# Fitting a minibinder to a Pseudorhizobium aldehyde-activating protein

How does a small protein hold on to a surface where aromatic rings lie among charged side chains? Rings offer nonpolar packing, while charges need polar partners or access to water. This site on a Pseudorhizobium aldehyde-activating protein presents both to an 83-residue minibinder. The structures here are models, so every effect on binding is a prediction rather than a measurement.

Target sequence: MTEIYEGGCFCGRIRYRQHGRPMFVHCCHCRDCQRQSGSAFAVNALIEADRVEIVEGEPVMITLPTDSGYPHDVYRCPQCQSALWSDYGRRGWLRFMRVTTLDRADEFAPDIHIFTRSRLPWVRLPESAIAVEEYYSPAKLWPQQSLDRREAARLKAGSDR

Starting binder: GKSMKELLEEAIKELKEAIENGSFTPEKVVKSEAMKNLLKLPQEFEDELPPDVVDFIIQFKSNISESGIEQLIEEMEEFLKKL

Computed backbone of the complex, before any changes:
Amino acid sequence: MTEIYEGGCFCGRIRYRQHGRPMFVHCCHCRDCQRQSGSAFAVNALIEADRVEIVEGEPVMITLPTDSGYPHDVYRCPQCQSALWSDYGRRGWLRFMRVTTLDRADEFAPDIHIFTRSRLPWVRLPESAIAVEEYYSPAKLWPQQSLDRREAARLKAGSDR
Amino acid sequence: GKSMKELLEEAIKELKEAIENGSFTPEKVVKSEAMKNLLKLPQEFEDELPPDVVDFIIQFKSNISESGIEQLIEEMEEFLKKL
């Protein structure tokens, strides 16, 4: 049975259900994440889009640019502006759920810290943390089950197009 | 038009030459035709590129650096070896 994790925005107008565990959890220290969140980093749970359902309210979407030229779509509560998830590159099948909007956020610690070359110097990482200055290869770090999930979701999205 | 493999090989060659010559700056790399073509590959070849390659290019989102370009080259070279 797949466990259901509930979450939502600060004001309670948007509620969602996440069906199961994410494939991987990122803590991103890039300057874009810092500025967009107003925090030292953003923590994202990478999960298939069809495993997340909106059960209350209607998020709005804004598009932000990235240095690669690919769009960064951020889904927010129209009332309180909490960011709920990102879609990088309009892949459609992959959501970067903001971990801190999950009710049980403490159960979703980062698997990796990325873009640590711009980590704020007063933020300390655990000594055991996996950390990279830029990005990494999921094939080298993700559990096989997560890689299988990614491939299945990617192939399903390709056949539906 | 050029194939995905040809575009990758050309971009890698240009980027390596820029790094080896010591004239490399992030600003010049962002404006180079090689980088522009490399960054557009997922738009044209998403179904042919491995998911890791697509993900890496999309996530190349913030403050291009020499070390980041070197990492990108390494990922592309590993992919080319599998073709």

Mutations always refer to the binder. Each candidate is built on the running best and compared with it.

## Helix 4 and its flanks

What does Q59F do in helix 4? The modelled interaction gets much stronger. Glutamine packed only against target Y135, whereas phenylalanine also reaches Y88, F96 and F115. A nonpolar ring probably suits this aromatic cluster better than a polar amide does. This candidate becomes the running best.

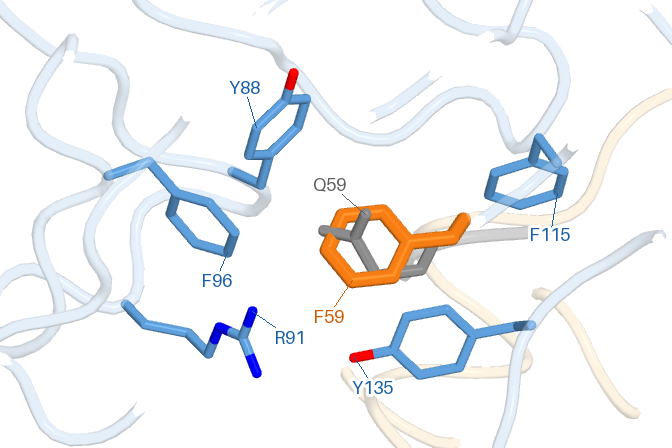
Q59F among target Y88, R91, F96, F115 and Y135, with the old side chain gray, the new one orange and target residues blue. Each close-up shows one of several predicted models, with close polar atoms joined by dashes; the text counts only contacts that most of the models share.

How does P42K + S62V fare? It comes out far behind in the prediction. In helix 3, lysine keeps proline's packing on target Y70 and adds a hydrogen bond to the G89 backbone. In the loop after helix 4, valine loses serine's hydrogen bonds to target D67. Removing that hydroxyl may be costly, though either mutation could be responsible.

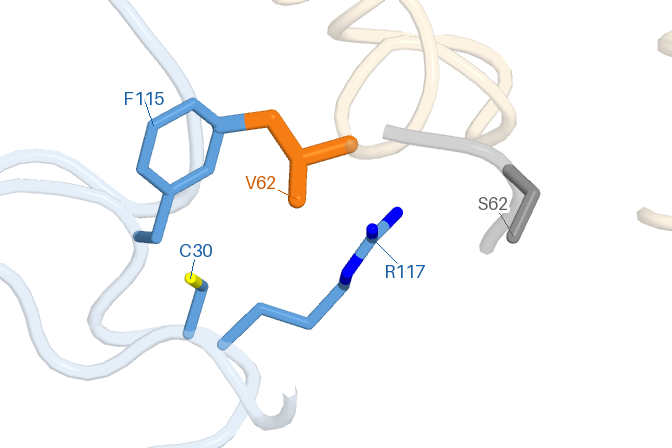
S62V with target C30, F115 and R117, the old binder overlaid on the new pose.

What about F56I + F60T? Predicted affinity falls sharply. Isoleucine still packs on target Y135 but lets go of Y136, and threonine gives up the loop's phenylalanine contacts with target D67 and S68. Several backbone hydrogen bonds to target S68 and Y70 also vanish, suggesting a wider disturbance.

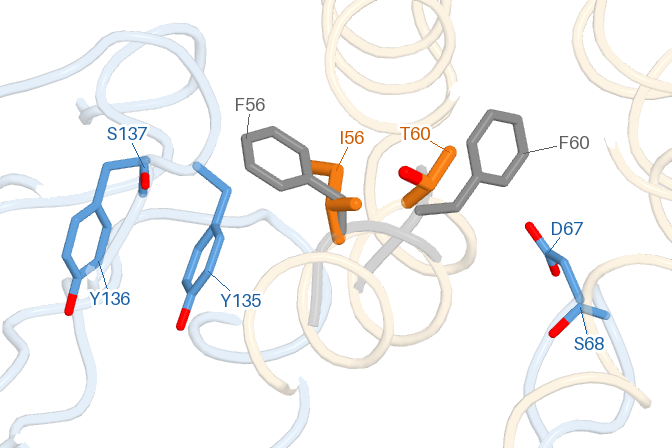
F56I + F60T with target D67, S68, Y135, Y136 and S137.

Where does P51Y + F59M lead? The pair is predicted to impair binding. Tyrosine keeps proline's contacts with target R150 and R154 and adds W93. Methionine stays in the aromatic cluster but misses target F115. A flexible chain may fill that space less well than a ring, although the mutations are not separated here.

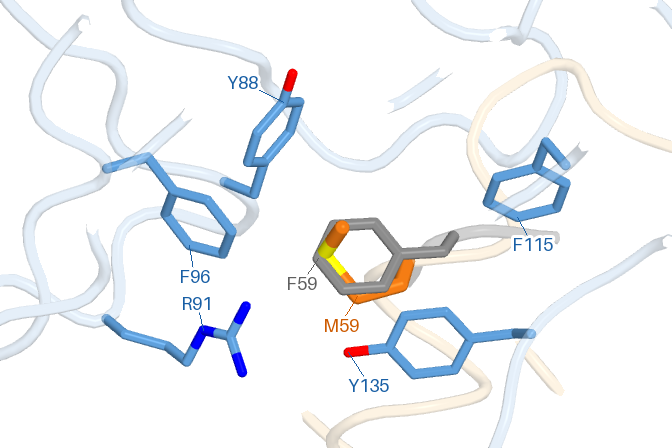
F59M among target Y88, R91, F96, F115 and Y135.

## Helix 5 at the edge

What happens with S67I? The modelled interaction gets weaker. The binder's serine only grazed target E133, and isoleucine finds no lasting partner. Elsewhere, binder Q43 trades its backbone hydrogen bond to target Y70 for packing, but the contacts offer no clear explanation.

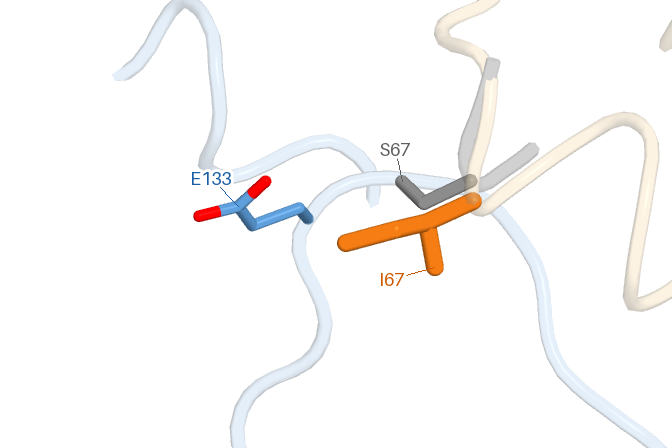
S67I beside target E133.

Does E78D make a difference? It is predicted to be harmless, with essentially no change. Aspartate keeps glutamate's salt bridge to target K140, so this spot seems to tolerate a shorter acid. The running best retains E78.

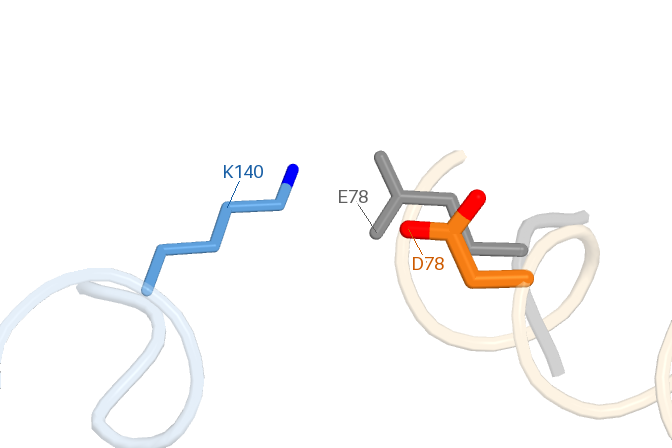
E78D beside target K140.

## Helix 3 and the central contacts

What comes of D47F + F56M? Predicted affinity rises. At the end of helix 3, aspartate formed a salt bridge with target R161. Phenylalanine instead packs on A157, G158 and R161, and its backbone hydrogen-bonds to R154. Neighboring binder E46 also leaves its salt bridge with R161, engaging target R91 and W93.

Methionine at 56, meanwhile, only brushes target Y135 and Y136, where phenylalanine packed. The new ring at 47 looks the likelier source of the gain, but that is an inference. Both mutations enter the running best.

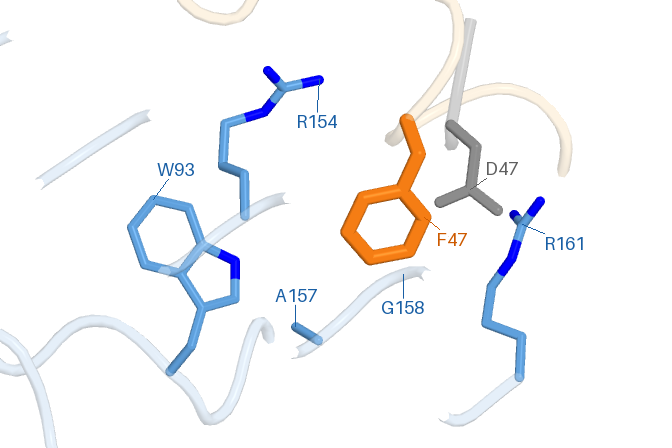
D47F with target W93, R154, A157, G158 and R161.

How does M56F + K61M compare? It comes out behind in the prediction. The restored ring packs on target Y135, Y136 and S137. In the loop, lysine had packed on target C30 and F115 and formed a salt bridge with D32, while methionine moves to S68 and Y70. Losing the charge pair may outweigh any benefit from the ring.

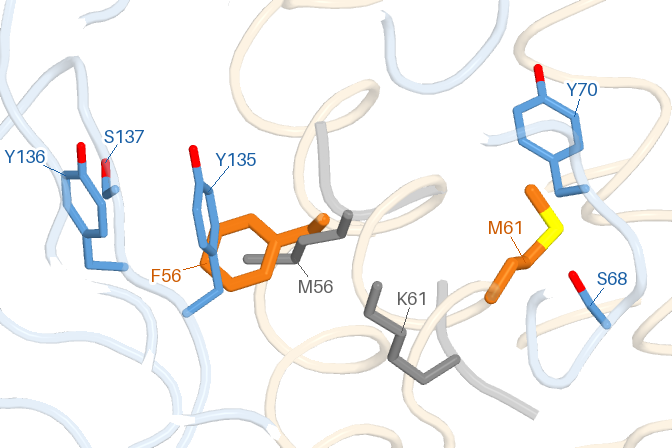
M56F + K61M with target S68, Y70, Y135, Y136 and S137, the old binder overlaid on the new pose.

And F47Y + E75H? Together they are predicted to be very harmful. Tyrosine preserves phenylalanine's contacts and adds packing on target R154, but histidine in helix 5 loses glutamate's salt bridge to target K140. Binder P51 also loses its packing on target R150 and R154. Either the missing charge or the added hydroxyl could be involved.

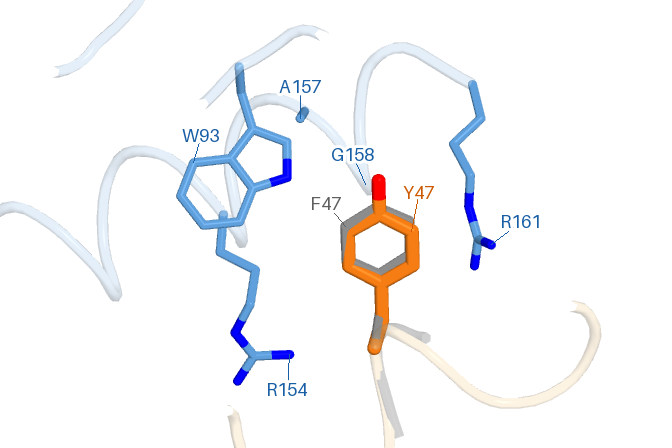
F47Y with target W93, R154, A157, G158 and R161.

## Around the loop after helix 4

What does I57W + S65K bring? The modelled interaction gets much weaker. Isoleucine lay at the fringe of target S68 and Y70, and tryptophan makes no stable contact. Lysine loses serine's hydrogen bonds to target E134, despite having the complementary charge. Binder S62 and N63 each lose a hydrogen bond too, so the bulkier residues may unsettle the loop.

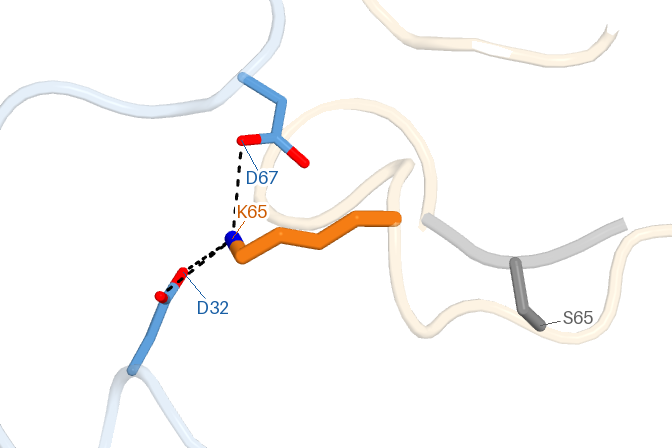
S65K with target D32 and D67, the old binder overlaid on the new pose.

What does K61M do by itself? Predicted affinity falls. The salt bridge to target D32 and packing on C30 and F115 give way to a backbone hydrogen bond with S68. Methionine resembles lysine's nonpolar stem but lacks its charged tip, which appears to matter. This mutation could also account for the earlier decline with M56F + K61M.

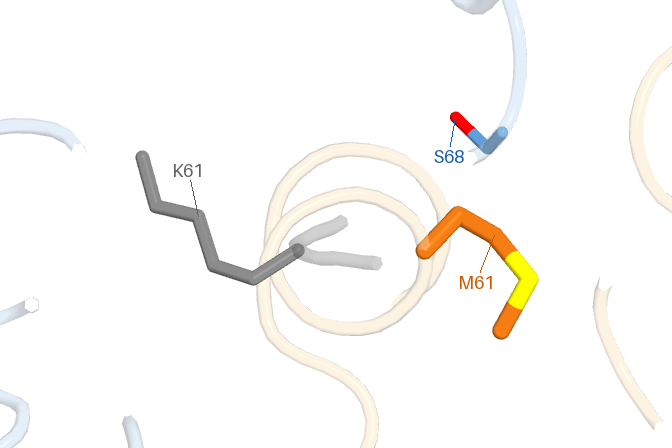
K61M beside target S68, the old binder overlaid on the new pose.

## The target's tyrosines

How does L41I + F59S turn out? It is predicted to impair binding severely. Leucine in helix 3 scarcely reached target Y70, and isoleucine has no persistent contact. Serine keeps target Y135 but loses Y88 and F96. Emptying the aromatic cluster is the likelier cause, consistent with the Q59F result.

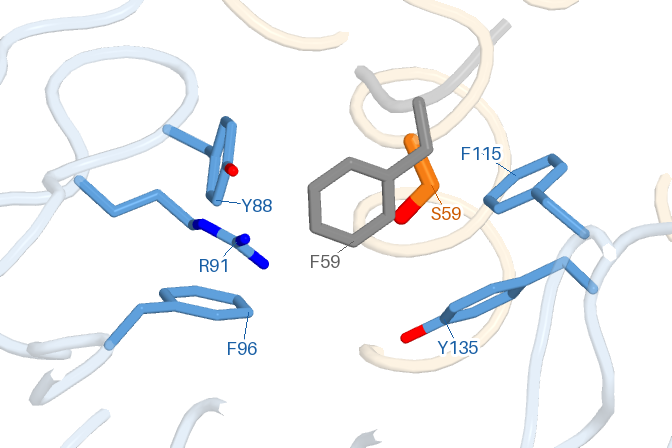
F59S among target Y88, R91, F96, F115 and Y135.

What about P42L alone? The candidate lands far behind in the prediction. Proline packed on target Y70, while leucine makes no lasting contact, and adjacent binder Q43 loses its hold on Y70 as well. Proline's compact ring and constrained backbone may position this stretch of helix 3. That would also fit the P42K + S62V result, even though lysine still touched Y70.

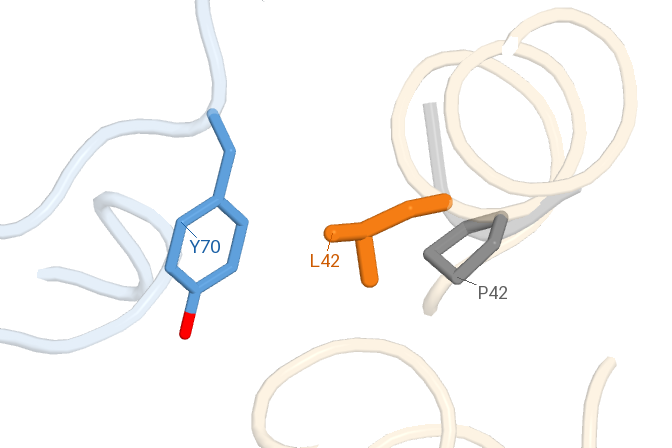
P42L beside target Y70.

## The rim and the ends of helix 4

What follows from N63S + G68I? The modelled interaction weakens. Serine loses the backbone hydrogen bond that binder N63 made to target R117. Isoleucine in helix 5 packs on target E134, which glycine hardly reached, while binder E75 loses its salt bridge to target K140. The added packing may not repay those polar losses.

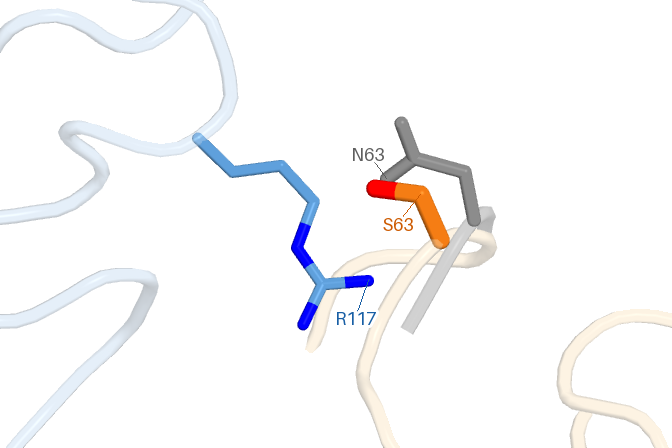
N63S beside target R117.

How about L49F + P51A? Predicted affinity drops steeply. Phenylalanine, in the loop before helix 4, gains a backbone hydrogen bond to target R154, which leucine only skimmed. Alanine keeps proline's packing on target R150 and R154. However, binder F47 loses its hydrogen bond to R154, and E46 loses target R91 and W93. The damage may therefore come from shifting the end of helix 3.

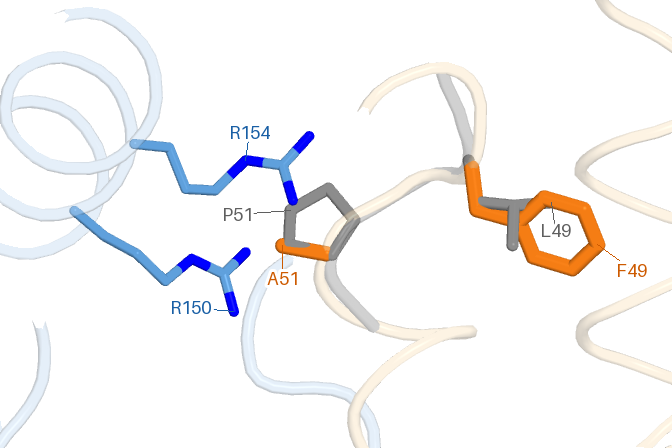
L49F + P51A with target R150 and R154.

What is the effect of I58K + E75L? The combination is predicted to be highly harmful. Lysine keeps isoleucine's packing on target Y70, G89 and R91 and hydrogen-bonds to the G89 backbone, but loses Y88 and the backbone hydrogen bond to S68. It also places a positive charge near R91. Leucine removes the salt bridge to target K140, so both mutations are plausible contributors.

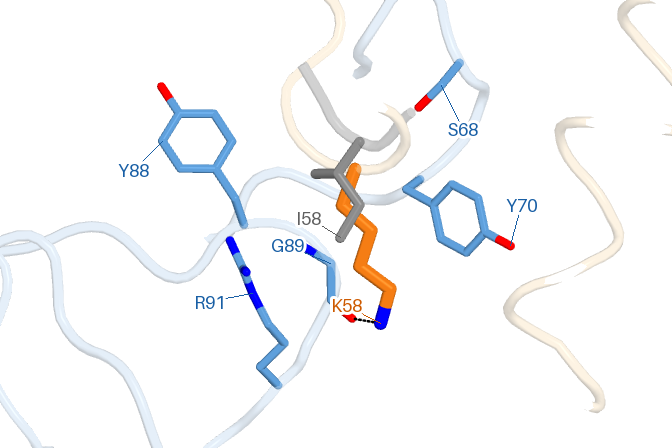
I58K with target S68, Y70, Y88, G89 and R91.

## What this target wants

The best design overall carries Q59F + D47F + F56M. It comes out far ahead of the start in the prediction, with a confidently modelled interface.

Final binder: GKSMKELLEEAIKELKEAIENGSFTPEKVVKSEAMKNLLKLPQEFEFELPPDVVDMIIFFKSNISESGIEQLIEEMEEFLKKL

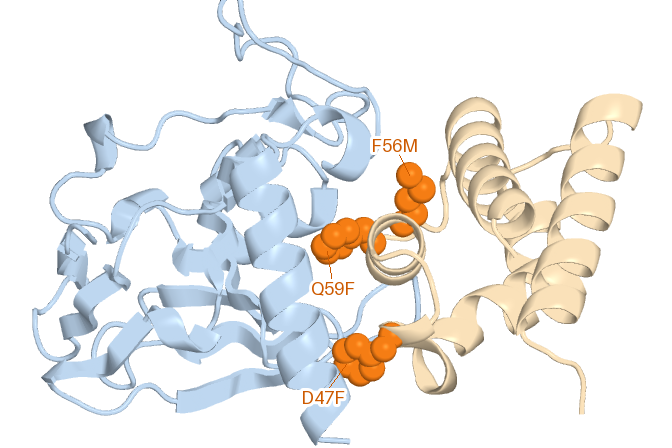
The final complex, with the target pale blue, the binder pale orange and the side chains that differ from the start as orange spheres.

The predictions most clearly favor phenylalanine at binder position 59, against target Y88, F96 and Y135. They also favor proline at 42 beside target Y70, and lysine at 61 opposite target D32. Phenylalanine at 47, packed on target A157, G158 and R161, is supported only in combination with M56.

Paired mutations give less certain support for keeping the binder's nonpolar I58 and F60, its P51, and the hydrogen-bonding loop residues S62, N63 and S65. Binder D52 and D55 form salt bridges with target R150 and R91, though neither was varied. Acids at binder positions 74, 75 and 78 face target K140, and either glutamate or aspartate serves at 78.

The predictions argue against shrinking the ring at 59, replacing P42 or neutralizing K61. They also discourage adding hydrophobic bulk at marginal positions such as 57 and 67, where it finds nothing to pack against.